Scientist: The target is an ASCH domain-containing protein from metagenomes, possibly one domain of it: MRIIGFSKKWEKFNNVEFTTFRFPRKDRDWSADEEVQVVLKPRSKEREPLGVARIIHKETLAIRDISKYEAVLDGFANCLDMWLWLGKPKQDKLINKLTLRWLF

The starting minibinder is: MRELIKEYIRYVKFAAGDPAYVKLLKKLIKKAKSEKDRKDYEEFLERDKEDDKKYVKEAEKLLKEIKEAAAQ

Here is the predicted structure of the unmutated complex.
Amino acid sequence: MRIIGFSKKWEKFNNVEFTTFRFPRKDRDWSADEEVQVVLKPRSKEREPLGVARIIHKETLAIRDISKYEAVLDGFANCLDMWLWLGKPKQDKLINKLTLRWLF
Amino acid sequence: MRELIKEYIRYVKFAAGDPAYVKLLKKLIKKAKSEKDRKDYEEFLERDKEDDKKYVKEAEKLLKEIKEAAAQ
């Protein structure tokens, strides 16, 4: 079971289902139906297991195609806020929208 | 029905727009130090205008679905 890490405790974690946007991994990308351990700050002394979730949906889209609705549901004020968080990626760069559902 | 109404309210809020965000983007475009940054900010501004139009359409669609569900 792989660890999916977050750098802060997002309000979206209180929902039954929530999203996260992750650039594709070359070695072993995230897969639909995969179960993952959700961990806050996994590489620090402040690391905190938050629970176990299933990736119930994976959608690949360009940065420019992330809607304001999607950015706000993911926890950002707007698309600019999200873009800055992601490191100002090129607008045509592909990213995975992962939808996670808590198992417990 | 509750989830449809929540989603409708969210789209209505987005359709109303975000003037502070538009003002911020216009300021960033004016102050941009590179052509690449200015083009990115301009793209965000244009997407926001187009997204607002989409949110109006989505809100109208959800209202119709809510009315149909309430008539059952």

Where do they meet?

Colleague: At a mostly helical site. Binder helix 1 covers the target's Y69, V72 and L73, and helix 2 reaches its N78 and L80. Helix 3 runs across L80 and W83 and meets the polar R64, K68, K88 and Q91. All structures and outcomes here are computed, not measured in an assay.

Scientist: For the first step, is L25I+Y55P in the binder worth it?

Colleague: Probably not; predicted binding falls sharply. Y55, in helix 3, lies against the target's K68 and Y69 and hydrogen-bonds to their backbone. Proline loses all that and may distort the helix. In helix 2, I25 gives up a marginal contact with target L80.

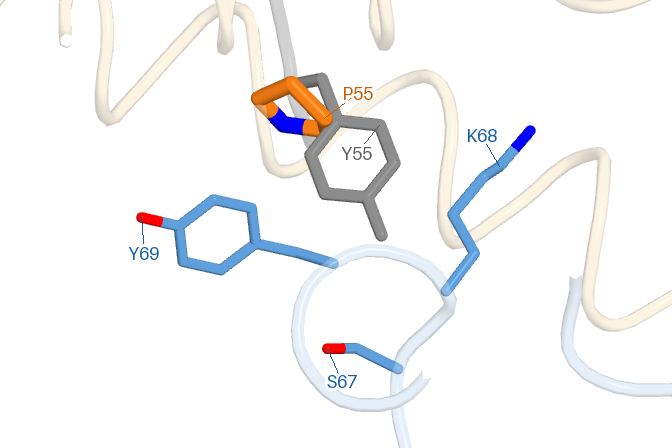
Y55P near target S67, K68 and Y69, with the old side chain gray, the new one orange and target residues blue. Here and below, any dashes link polar atoms that lie close in one sampled model; the text follows the consensus of the predictions, so the two can differ.

Scientist: Does Y21L+D48K leave binding intact?

Colleague: No, it is predicted to impair it severely, and no reliable complex emerges. Y21, in helix 2, touches target N78 and L80 and hydrogen-bonds to L80's backbone, which leucine's side chain cannot do. D48K, in helix 3, turns a salt bridge with target K68 into likely repulsion. Either could be responsible.

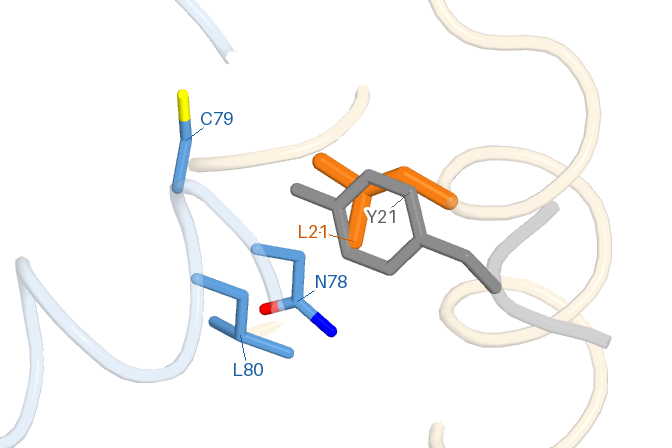
Y21L beside target N78, C79 and L80.

Scientist: Does R10F+L25Y+Y41D+E43K tend to improve or spoil binding?

Colleague: It is predicted to spoil it badly, leaving the placement uncertain. Binder R10 normally rests against target Y69 and L73, and L25 grazes L80. In helix 3, Y41D puts a charge where a ring covered target L80 and W83, while E43K reverses the charge paired with R64. Those two look the likeliest culprits.

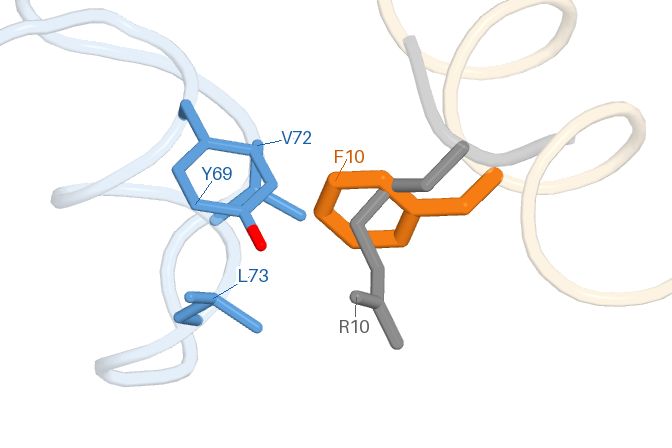
R10F beside target Y69, V72 and L73.

Scientist: I'm thinking about Y21W+E43T. Worth it?

Colleague: Probably not; a large drop is predicted, again without a dependable pose. Tryptophan is bulkier and lacks the tyrosine hydroxyl that probably bonds to target L80's backbone. Threonine cannot keep the salt bridge to R64 and is less comfortable in a helix.

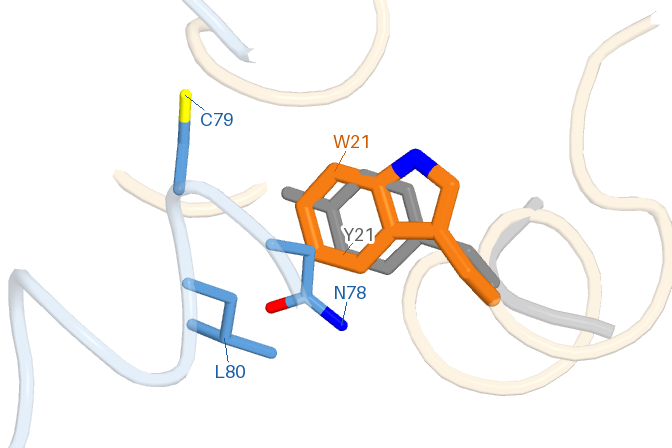
Y21W beside target N78, C79 and L80.

Scientist: Does binding survive R10T+E43I?

Colleague: Yes, essentially untouched in the prediction. T10 keeps target Y69 but loses L73, and I43 keeps Q91 but loses R64. The binder's D37 also parts from K88, and its R47 shifts from R64 toward D65. So the salt bridge at 43 seems dispensable, which casts suspicion on Y21W in the previous step.

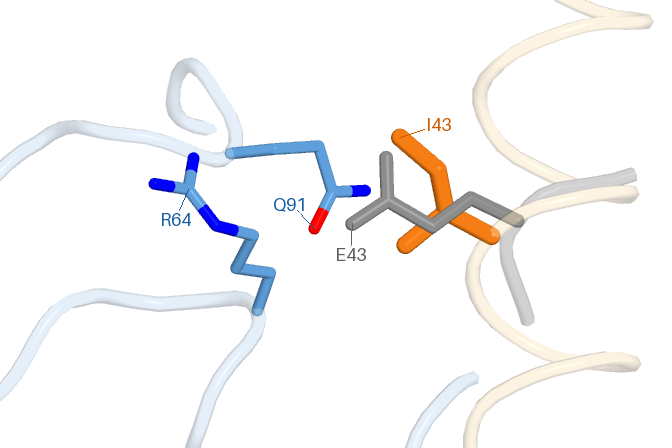
E43I near target R64 and Q91.

Scientist: Does Y11W+F14L+L25M+D37E help or hurt?

Colleague: It hurts predicted binding. In helix 1, W11 still touches target Y69, and L14 adds K68 to the Y69 and V72 contacts. M25 settles against L80. But E37, in helix 3, hardly reaches K88, where aspartate made a salt bridge, and binder Y21 loses its backbone hydrogen bond. Those losses may outweigh the extra packing.

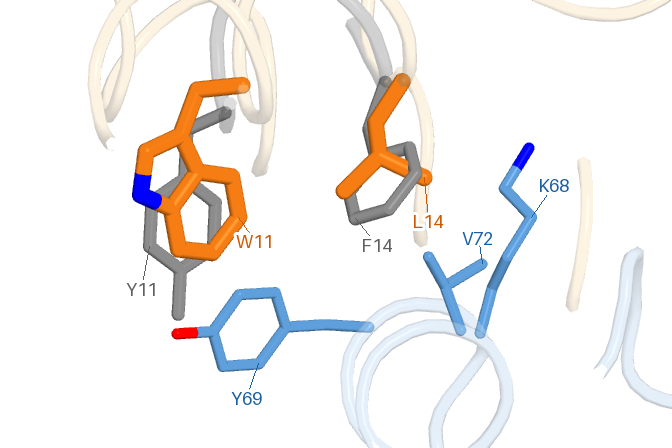
F14L and Y11W beside target K68, Y69 and V72.

Scientist: Is D51S+D52N worth making?

Colleague: Probably, yes. A gain is predicted, and this becomes the parent. Both sit in helix 3 facing target K68. S51 gives up a bond to its backbone, as does Y55, and N52 replaces a salt bridge with a hydrogen bond. Meanwhile, binder E7 gains a hydrogen bond to Y69, and F14's backbone gains one to K68. Less crowded negative charge may let that lysine settle differently.

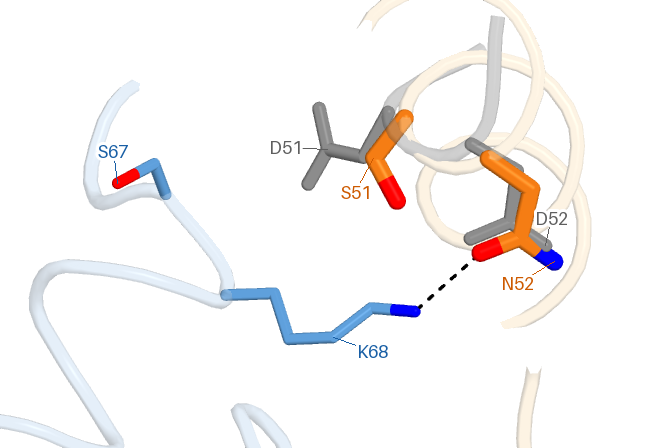
D52N and D51S near target S67 and K68.

Scientist: Does E43R+F44L leave binding intact?

Colleague: No, modelled binding suffers greatly. R43 loses the salt bridge and brings a positive charge near target R64. Next to it in helix 3, L44 keeps C79 and L80 but misses W83, which phenylalanine reached. The binder's E7 and R47 also lose hydrogen bonds to Y69 and Q91, respectively.

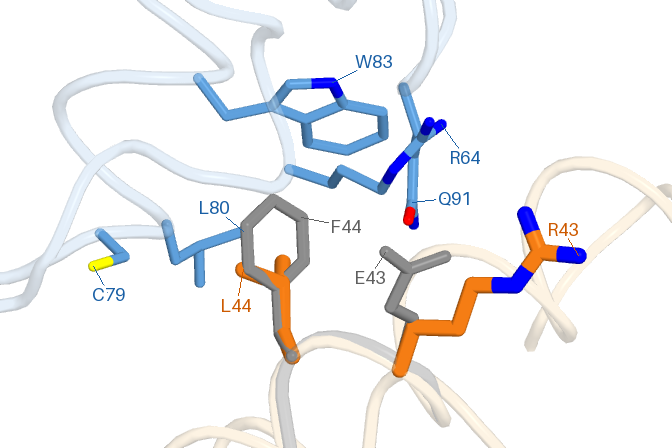
F44L and E43R among target R64, C79, L80, W83 and Q91.

Scientist: Would E43H+S51E improve binding or spoil it?

Colleague: Neither, by the prediction, so the parent stays. H43 rests against target R64 without the salt bridge or the Q91 contact. E51 reaches S67 and K68 and restores the bond to K68's backbone, while binder R47 trades Q91 for D65. Gains and losses may cancel.

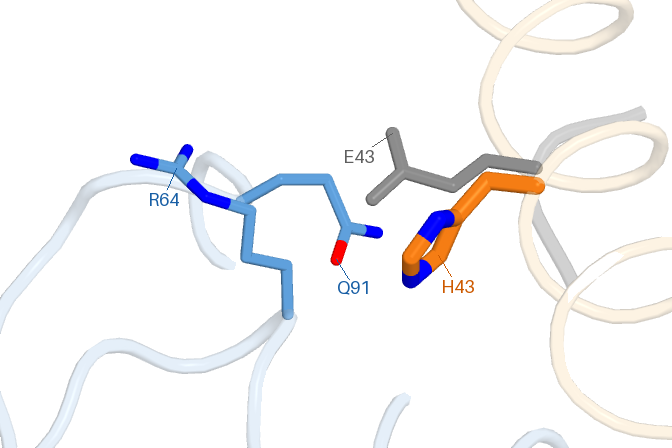
E43H near target R64 and Q91.

Scientist: What about F44L+R47K? Worth it?

Colleague: Not for binding; no real change is expected. Here L44 reaches target C79, L80 and W83, and binder L25 and L28 close in on L80. K47, in helix 3, keeps the backbone bonds to R64 and I66, though both it and binder D40 lose Q91. Leucine can evidently serve at 44, which points to E43R in the earlier drop.

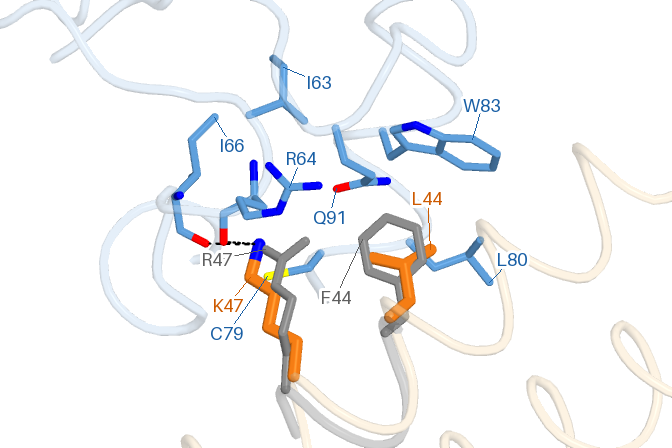
R47K and F44L among target I63, R64, I66, C79, L80, W83 and Q91.

Scientist: Does binding hold up with K36M+D37Y?

Colleague: No, it is predicted to fall steeply, with no trustworthy arrangement. Both lie in helix 3 near target K88, which K36 only brushes and D37 pairs with. Losing that salt bridge was tolerated with R10T+E43I, so tyrosine's bulk or the more hydrophobic surface may matter too.

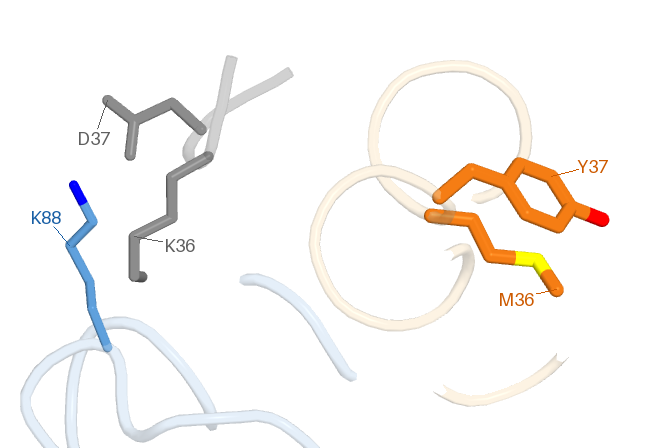
D37Y and K36M near target K88, with the variant laid onto the parent's pose.

Scientist: Which way does Y11H+F14L+E43H+K54E move binding?

Colleague: Upward in the prediction, giving a new parent. H11 keeps target Y69, L14 keeps K68 and Y69 but releases V72, and H43 keeps only R64. Binder Y55 regains its bond to K68's backbone, while R10 and R47 each lose a hydrogen bond. E54, in helix 3, makes no lasting contact, though its charge may suit the nearby target lysine. The contacts don't clearly explain the gain.

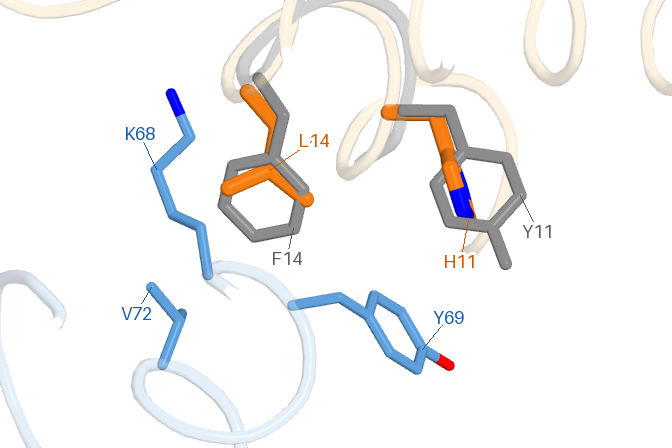
F14L and Y11H beside target K68, Y69 and V72.

Scientist: Is L14Q+L24K+F44H+Y55W worth trying?

Colleague: Probably not; predicted binding drops heavily and the pose becomes unreliable. Q14 and H44 put polar groups where hydrophobic ones covered target Y69 and the C79, L80, W83 patch. K24, in helix 2, adds charge near L80, and W55 removes the hydroxyl near the K68 and Y69 backbone. The blame cannot be divided.

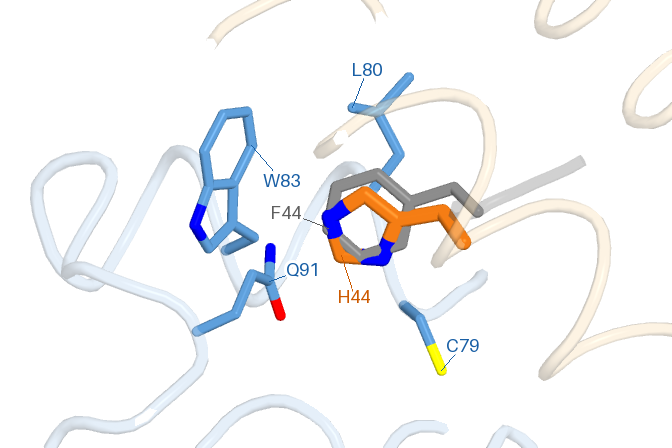
F44H among target C79, L80, W83 and Q91.

Scientist: Does D40Q+R47S leave binding intact?

Colleague: Yes, it is predicted to stay about level, and the parent stands. Q40, in helix 3, still touches target W83 and now leans on Q91 instead of hydrogen-bonding to it. Short S47 loses all of arginine's backbone bonds to R64, D65 and I66. These may be worth little because water can replace them.

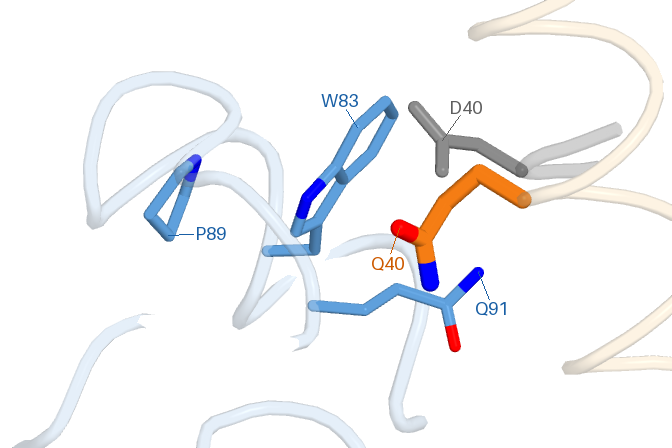
D40Q near target W83, P89 and Q91.

Scientist: Does R10L+S51E tend to improve or spoil binding?

Colleague: It improves predicted binding and becomes the parent. L10 keeps target Y69 and releases L73, placing an uncharged side chain that favors helices beside the ring. E51 reaches S67 and bonds to K68's backbone, which serine did not. S51E also appeared in a neutral step, so the benefit may depend on L10 or the changed parent.

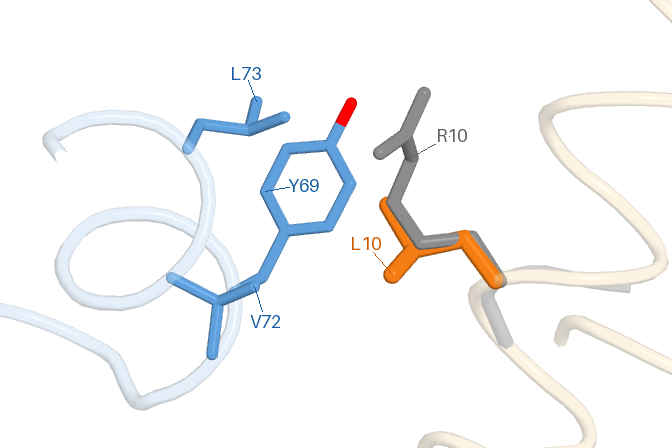
R10L beside target Y69, V72 and L73.

Scientist: And E51Q+N52D, is that worth it?

Colleague: Probably not; binding is predicted to fall. Q51 keeps glutamate's contacts, D52 restores the salt bridge to target K68, and binder L10 gains V72 and L73. Yet the hydrogen bonds from binder E7 to Y69 and from L14's backbone to K68 disappear. Equivalent bonds arrived with D51S+D52N, suggesting that asparagine at 52 supports them.

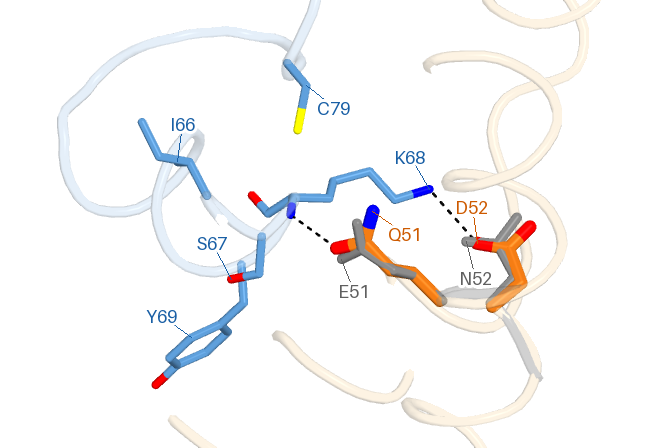
E51Q and N52D near target I66, S67, K68, Y69 and C79.

Scientist: So which design is best overall?

Colleague: The parent after R10L+S51E. Relative to the start it carries R10L+Y11H+F14L+E43H+D51E+D52N+K54E, with far better predicted binding and a confidently modelled interface. Its sequence is: MRELIKEYILHVKLAAGDPAYVKLLKKLIKKAKSEKDRKDYEHFLERDKEENKEYVKEAEKLLKEIKEAAAQ

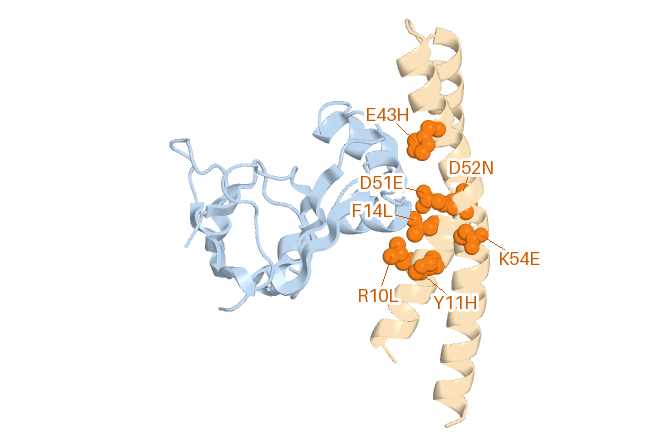
The whole final complex, with the target pale blue, the binder pale orange and side chains that differ from the start as orange spheres.

Scientist: What does this target want from a binder?

Colleague: The predictions favor covering two patches. Around target K68 and Y69, they favor binder L10, H11, L14 and Y55 for packing, with E7, E51 and neutral N52 for hydrogen bonds and acidic D48 for a salt bridge. Around target L80 and W83, they favor tyrosines at 21 and 41 and phenylalanine or leucine at 44, with D37 reaching K88 at the edge. Positions 40 and 47 look more forgiving, and 43 accepts histidine or isoleucine.

They argue against positive charge at 43 or 48, proline at 55, replacing Y21, bulk at 37, and polar groups at 14 or 44. Since every step combines mutations, these preferences for single positions remain inferences.